Biochemist: This site on an aspartyl protease from a Candidatus Bathyarchaeota archaeon combines hydrophobic patches, charged side chains and an exposed strand. How does a 65-residue minibinder cover the greasy parts while still giving the polar groups partners?

The target is: MGHIWVNVKLLNPKTGGEIETKALIDTGATYTVVPVEIARKLGLENLGFVDVKTASGSERLWESEVRIRMFDRERSSPILVSEKIDVLLIGVVTLEILRLKVDPTTGIVEELPLLLYTVYIRG

The starting binder is: EIVLDLGNPGNDTDEHLEAAYRVYEEMMRSPEGEAFRRRNPVLFGLLRLFVLRYRRRERERRRAQ

The predicted pose of the binder on its target:
């Protein structure tokens, strides 16, 4: 089982500031996690907090929105910001937003047709 | 019934963002919402994107006053 590294561009959705960095694709992670140093340098806004459960207990991370560009696709994605990592981790929510299917065994990335996601709310 | 468009953030109206926020708040309060989050992590993640946009618009509105 190999590590899948990709080059990505992160963009601040308000200022247009950008950073290019290497990221690790983690198909076992639901949410993309951004190192705090990168989030701070990019100027991302803290838009809320999420408590996440780890093997050692609960951890409180702040959350934000960032534009992510990889494989010639660019969309907004929710992200979490962590002080405990030094590498950008790409989770499955971001991959689905970009419609990228990753085979974790081979590292092959397939570009699927982009979709319009719809949330239906019933009264 | 509310339809949220993820392909173009410029189409986010205040009405759509407020509706997404209400769904999110109700979902966080209930066991049915917890089951939805477990079964549909990607859809919940998409809903969260609109909640974050709502919070940013609310912050911007307060600064403009």

Structural biologist: It lays a short strand along target residues 116 to 121 and runs its third helix across the mixed surface. All structures and binding outcomes here are computed, not measured. Each trial makes a substitution in the running best binder and is judged against it.

Biochemist: What does P41S do?

Structural biologist: P41, in the third helix, only grazes target T30, Y31 and V93. Serine is predicted to be tolerated, with no gain, so proline stays. S41 still brushes T30 and V93, suggesting that little depends on the ring.

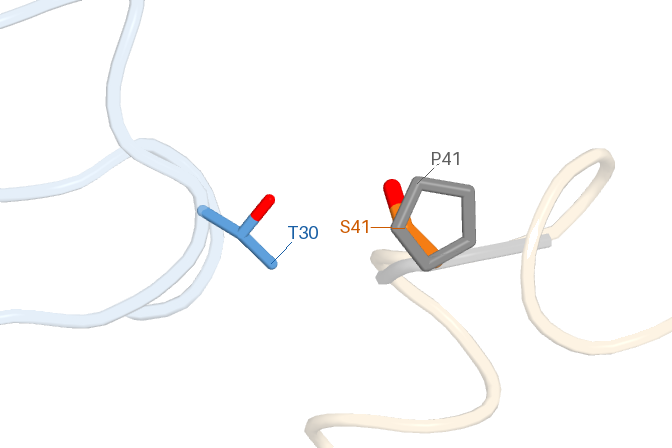
P41S beside target T30, with the old side chain gray, the new one orange and target residues blue. Each close-up shows one of several predicted models, with close polar atoms joined by dashes; the text counts only contacts that most of the models share.

Biochemist: And L46M, further along that helix?

Structural biologist: L46 rests against target I97 and Y117. Methionine is predicted to boost binding and joins the running best. It keeps both contacts and adds target E96, probably because its longer, flexible chain reaches further while remaining hydrophobic.

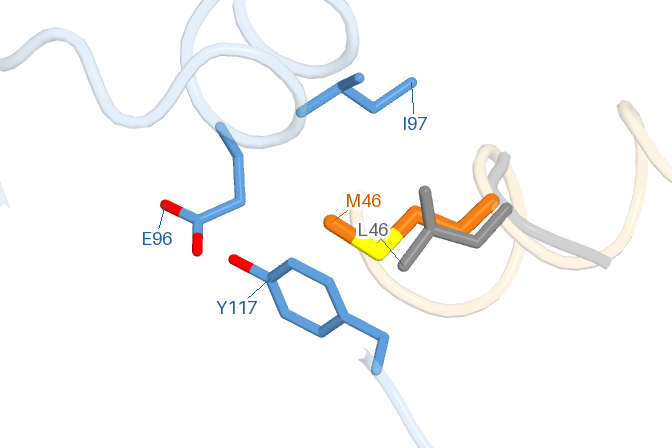
L46M with target E96, I97 and Y117.

Biochemist: How does R55I fare?

Structural biologist: On the same helix, R55 forms a salt bridge with target E63 and a hydrogen bond to the backbone of target L47. Predicted binding is about unchanged, and arginine stays. Isoleucine merely skims that leucine, but binder I2 gains a backbone hydrogen bond with target I121, which may offset the loss.

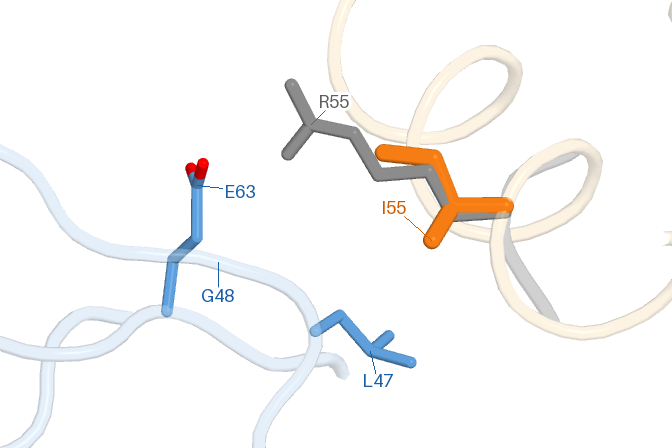
R55I with target L47, G48 and E63.

Biochemist: What about H16F, in the first helix?

Structural biologist: H16 has no consistent contact with the target. The variant is predicted to bind more tightly and is carried forward. F16 has none either, although binder P9 now meets target R75 and I97, while binder R53 and R56 lose polar links to target S76 and E45, respectively. The effect may come through the binder's own packing, but the contacts don't establish that.

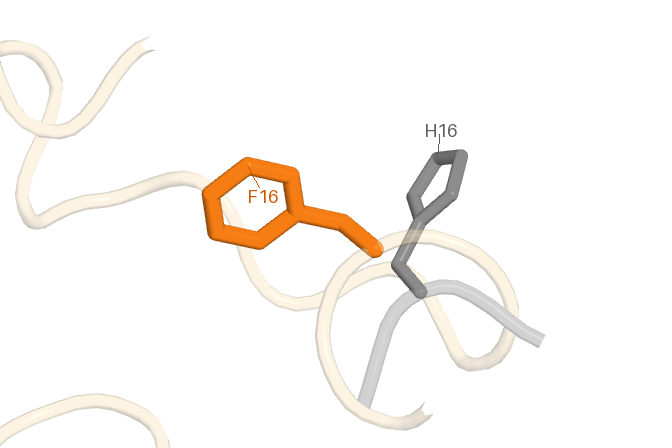
H16F, with no target residue near enough to draw.

Biochemist: What happens with G45M?

Structural biologist: G45, in the third helix, lies lightly against target Y31, P78 and V93. Methionine is predicted to be severely damaging and is dropped. The variant cannot be placed reliably on the target. Glycine has no side chain, so I infer that the helix sits too close here to accommodate a large one.

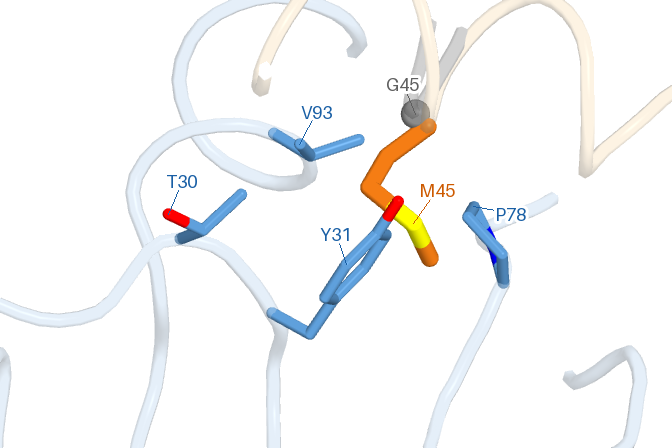
G45M laid onto the earlier design's pose, with target T30, Y31, P78 and V93.

Biochemist: And V42A, a turn earlier?

Structural biologist: V42 sits against target V93 and E96. Alanine is predicted to diminish binding sharply, so valine stays. A42 keeps only E96, and binder R48 loses its packing against target Y31. Valine's branches probably supply hydrophobic cover that a lone methyl cannot.

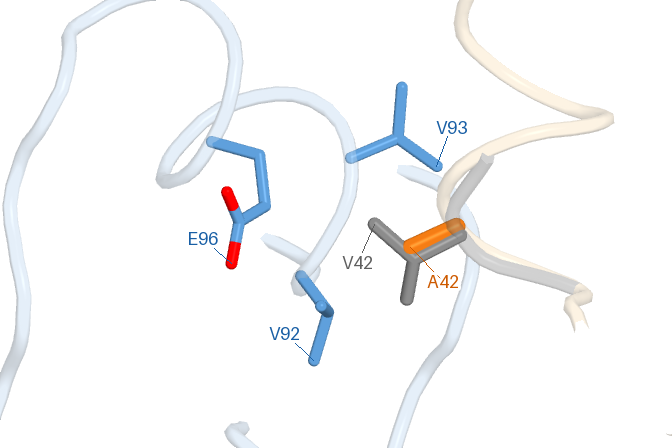
V42A with target V92, V93 and E96, the old binder laid onto the new pose.

Biochemist: What does G45I give?

Structural biologist: It replaces the same glycine near target Y31, P78 and V93. The variant is far inferior by the score and is discarded. Isoleucine packs against all three, but binder R48, L49 and L52 lose target Y31, S77 and S64, respectively. As with methionine, bulk here seems to keep the helix from seating.

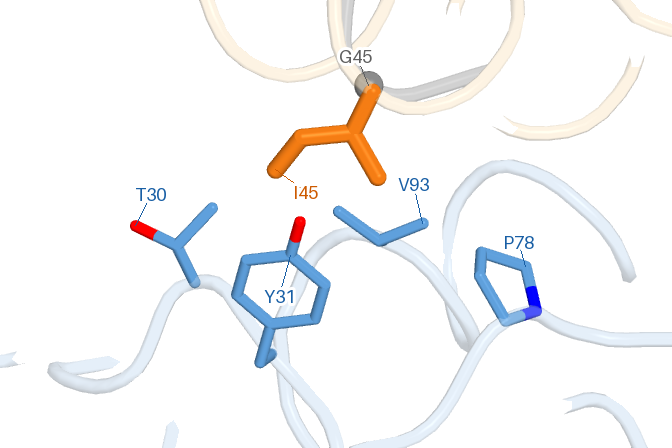
G45I with target T30, Y31, P78 and V93, the old binder overlaid on the new pose.

Biochemist: How about E60W, late in the third helix?

Structural biologist: In the running best, E60 just reaches target K14. The variant is predicted to bind more weakly and is not kept. Tryptophan also only brushes K14, and amid some packing gains elsewhere, binder R53 stops packing against target E65. Removing a negative charge near lysine is a plausible cost.

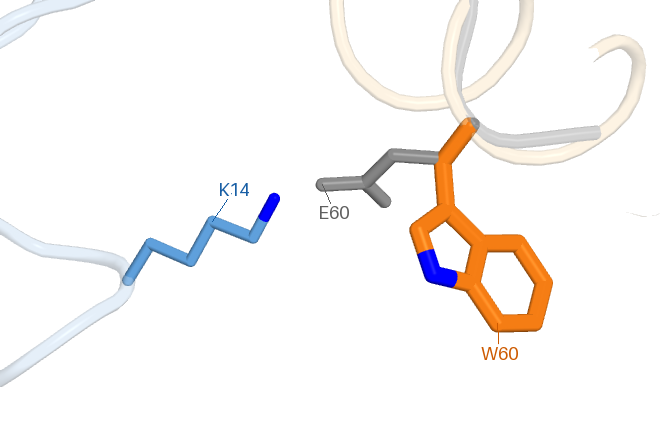
E60W with target K14, the old binder laid onto the new pose.

Biochemist: And M27L, in the first helix?

Structural biologist: M27 has no lasting target contact at this stage. Leucine is predicted to be tolerated without benefit, so methionine remains. L27 meets target I121, and binder L43 and R56 gain contacts too. Apparently extra contact alone need not improve a design.

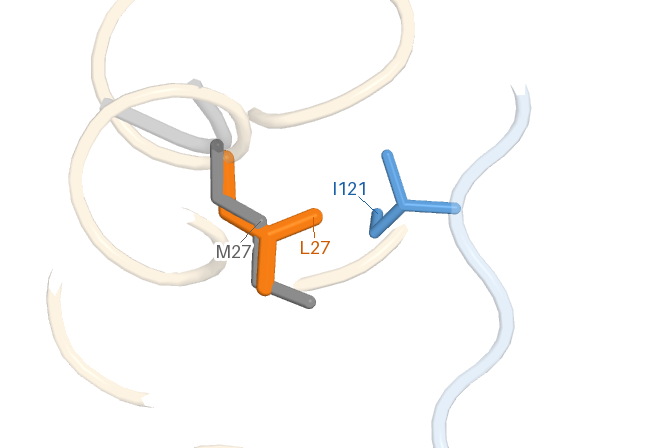
M27L with target I121, the old binder overlaid on the new pose.

Biochemist: What follows from R53S?

Structural biologist: R53, in the third helix, lies along target E65 and forms a salt bridge with it. Serine is predicted to diminish binding greatly and is rejected. It hydrogen-bonds to E65, while binder P9 loses target I97. A short, neutral donor probably cannot replace arginine's reach and charge.

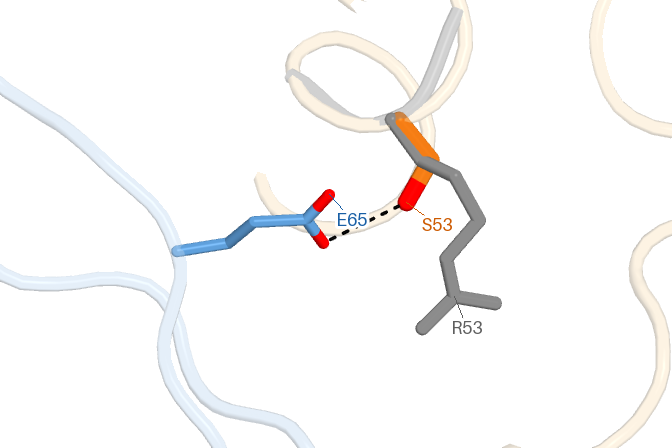
R53S with target E65, the old binder laid onto the new pose.

Biochemist: What about P9N, in the loop after the strand?

Structural biologist: P9 leans on target R75 and I97. Asparagine is predicted to be advantageous and enters the running best. It packs against target R75 and S76 and hydrogen-bonds to the S76 backbone, though binder R53 loses its packing on target E65. The likely benefit is that asparagine can donate a hydrogen bond, which proline cannot.

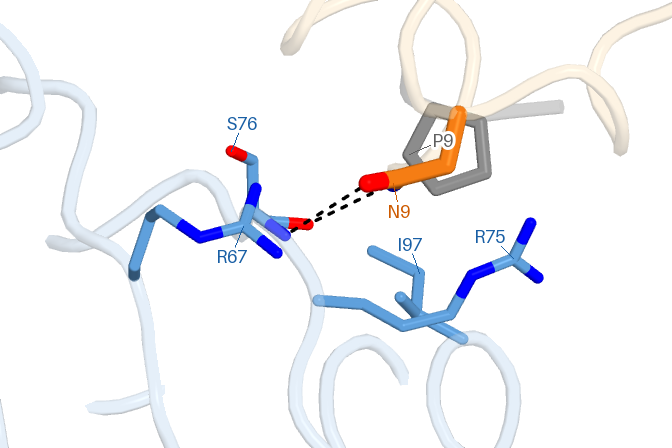
P9N with target R67, R75, S76 and I97, the old binder overlaid on the new pose.

Biochemist: How does D5E, in the strand, turn out?

Structural biologist: D5 contacts target L116. Glutamate is predicted to be highly damaging, so aspartate stays. E5 only grazes target L116, Y117 and T118. Some packing appears elsewhere, but binder N9 loses its hold on target R75 and S76. Since the charge is the same, the extra methylene presumably disturbs the strand and adjoining loop.

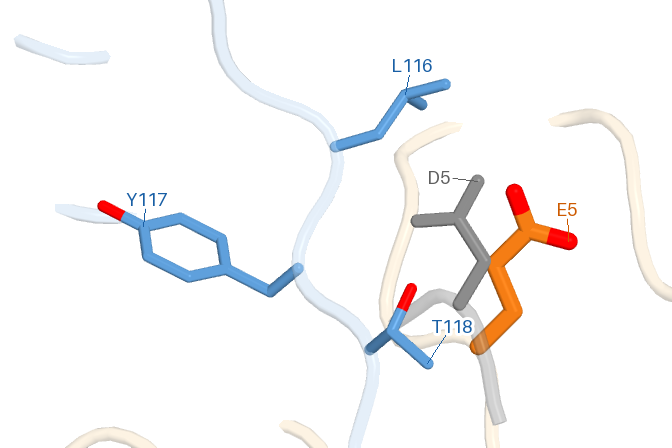
D5E with target L116, Y117 and T118.

Biochemist: And L6V, next door?

Structural biologist: L6 pairs its backbone with target Y117 and packs against target V119. The variant is predicted to bind far more weakly and is set aside. Valine instead contacts target I97 and Y117. Despite added packing elsewhere, binder L4 and N9 lose their hydrogen bonds to target V119 and S76. A shorter chain that branches next to the backbone may shift the whole segment.

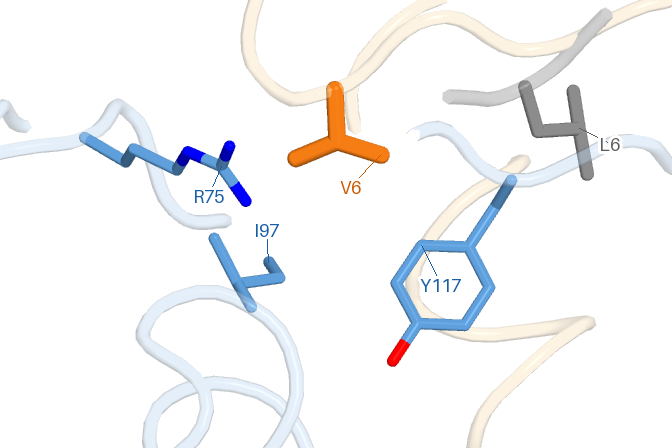
L6V with target R75, I97 and Y117, the old binder laid onto the new pose.

Biochemist: What does L52Y do in the third helix?

Structural biologist: L52 nestles among target L47, E63, S64 and P78. Tyrosine is far inferior by the score, and leucine stays. No trustworthy bound arrangement emerges, so I can only suspect that the rigid ring and its hydroxyl are too much for this space.

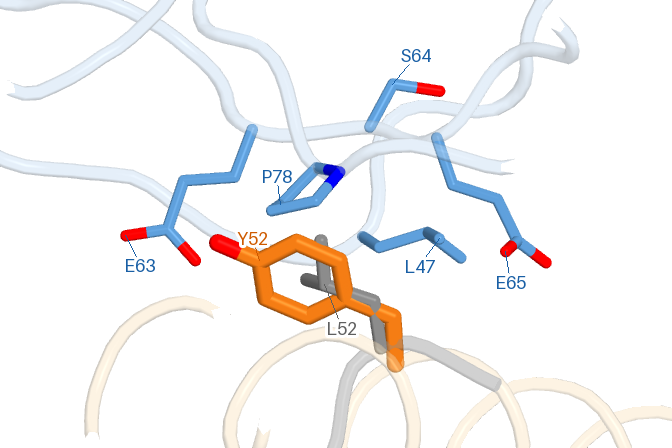
L52Y with target L47, E63, S64, E65 and P78.

Biochemist: And E1M, at the amino terminus?

Structural biologist: E1 loosely touches target Y120 through G123. Methionine leaves predicted binding essentially unchanged and is not adopted. It settles against Y120, but a contact at a presumably mobile chain end may be worth little.

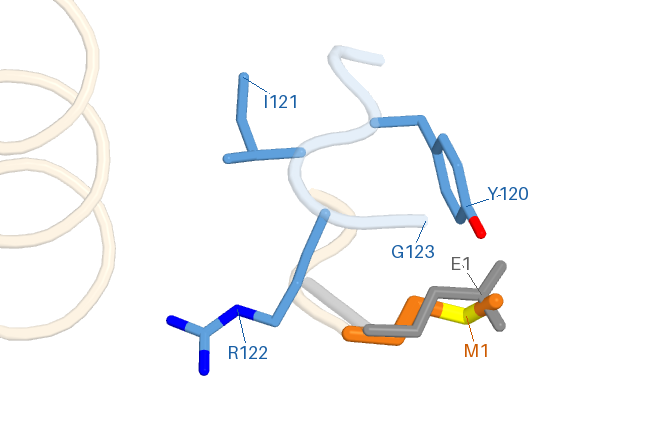
E1M with target Y120, I121, R122 and G123.

Biochemist: What about E1A?

Structural biologist: Starting from those same loose contacts, alanine is predicted to be tolerated, and glutamate again stays. A1 skims target Y120, I121 and G123. Both substitutions suggest that this position is undemanding.

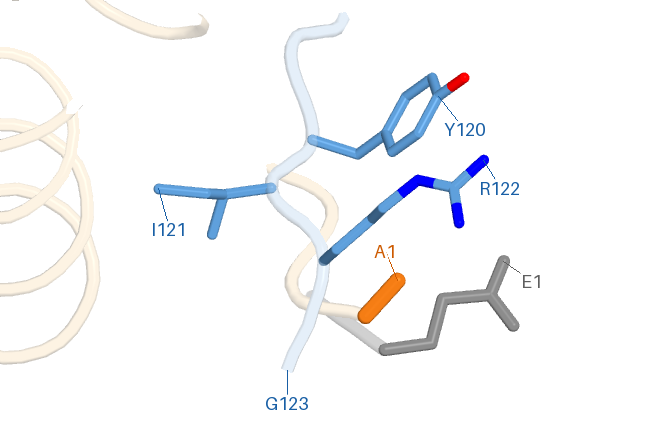
E1A with target Y120, I121, R122 and G123.

Biochemist: How does E34R, in the second helix, compare?

Structural biologist: E34 makes no persistent target contact. Arginine is superior by the score and is carried forward. It makes none either, and binder I2 loses a backbone hydrogen bond with target I121. The charge reversal might alter the binder's electrostatics, but the contacts don't explain the gain.

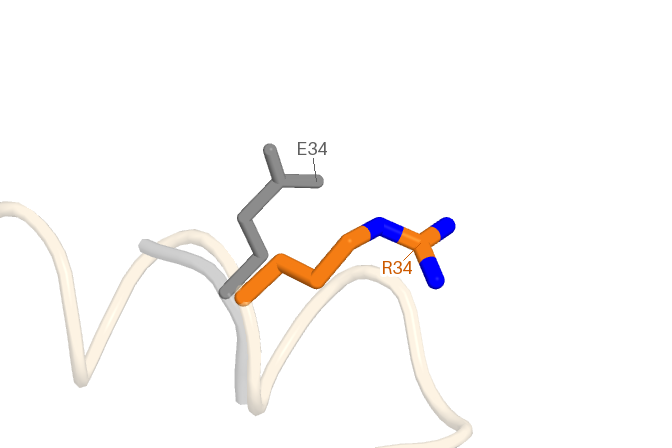
E34R, with no target residue close enough to show.

Biochemist: What happens with L49M?

Structural biologist: L49, midway along the third helix, covers target E65, S76, S77 and P78. Methionine is predicted to diminish binding and is not retained. It touches the same residues, but alongside gains elsewhere, binder R48 loses target Y31 and binder E60 loses a salt bridge with target K14. Leucine's compact branching may position the helix better.

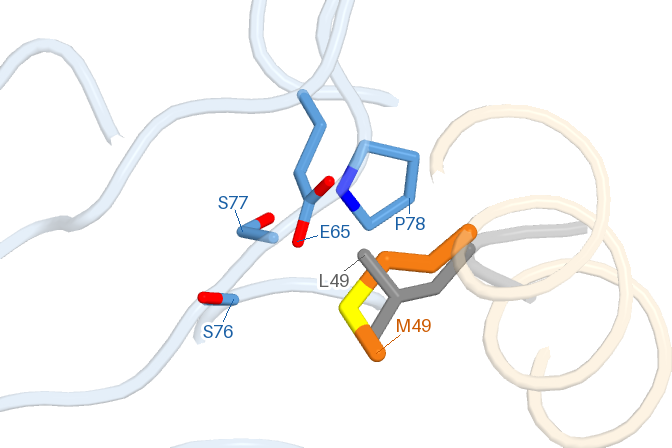
L49M with target E65, S76, S77 and P78.

Biochemist: And L47H, in that same binder helix?

Structural biologist: Binder L47 presses against target I121. Histidine is predicted to be strongly damaging, so leucine stays. H47 has no stable target contact, and binder G7 loses its backbone hydrogen bond to target R75, although binder I2 and V42 gain contacts. A polar ring probably suits this hydrophobic spot poorly.

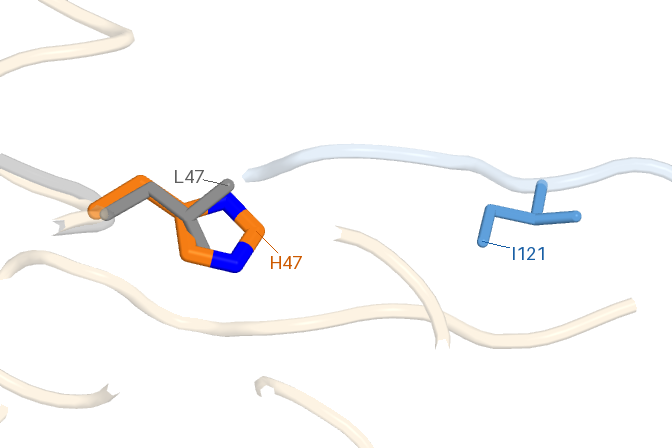
L47H with target I121.

Biochemist: Which design is best overall?

Structural biologist: H16F+L46M+P9N+E34R. It is predicted to bind far more tightly than the start, with a confidently modelled interface.

Its sequence is: EIVLDLGNNGNDTDEFLEAAYRVYEEMMRSPEGRAFRRRNPVLFGMLRLFVLRYRRRERERRRAQ

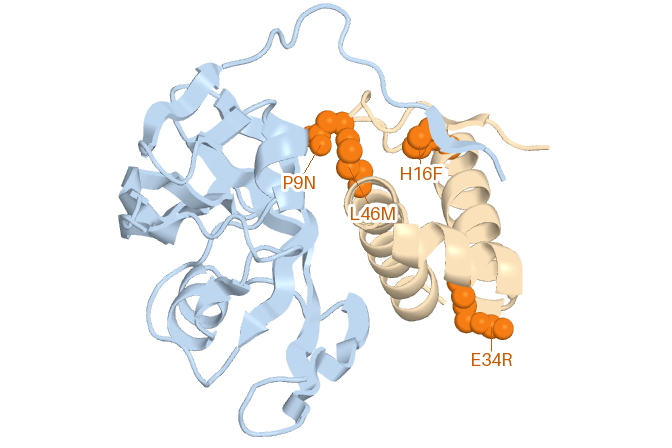
The final complex, with the target pale blue, the binder pale orange and side chains that differ from the start as orange spheres.

Biochemist: So what does this target want from a binder?

Structural biologist: The predictions favor a closely seated helix with hydrophobic side chains of particular sizes. On the binder, that means valine at 42, glycine at 45, methionine at 46 against target I97 and Y117, leucine at 47 against target I121, and leucines at 49 and 52 around target P78. They also favor complementary charges, with binder R53 at target E65 and, less emphatically, binder E60 near target K14. Binder R55 appears replaceable despite its salt bridge.

Beside the helix, they favor backbone pairing with the target's terminal strand, although the exact alignment varies between models. Binder D5 and L6 are preferred there, followed by N9 bonding to the backbone of target S76. Binder F16 and R34 seem to help indirectly.

They disfavor bulk at binder position 45, tyrosine at 52, methionine at 49, histidine at 47, shortening 6 or 42, lengthening 5, and removing the charge at 53 or 60.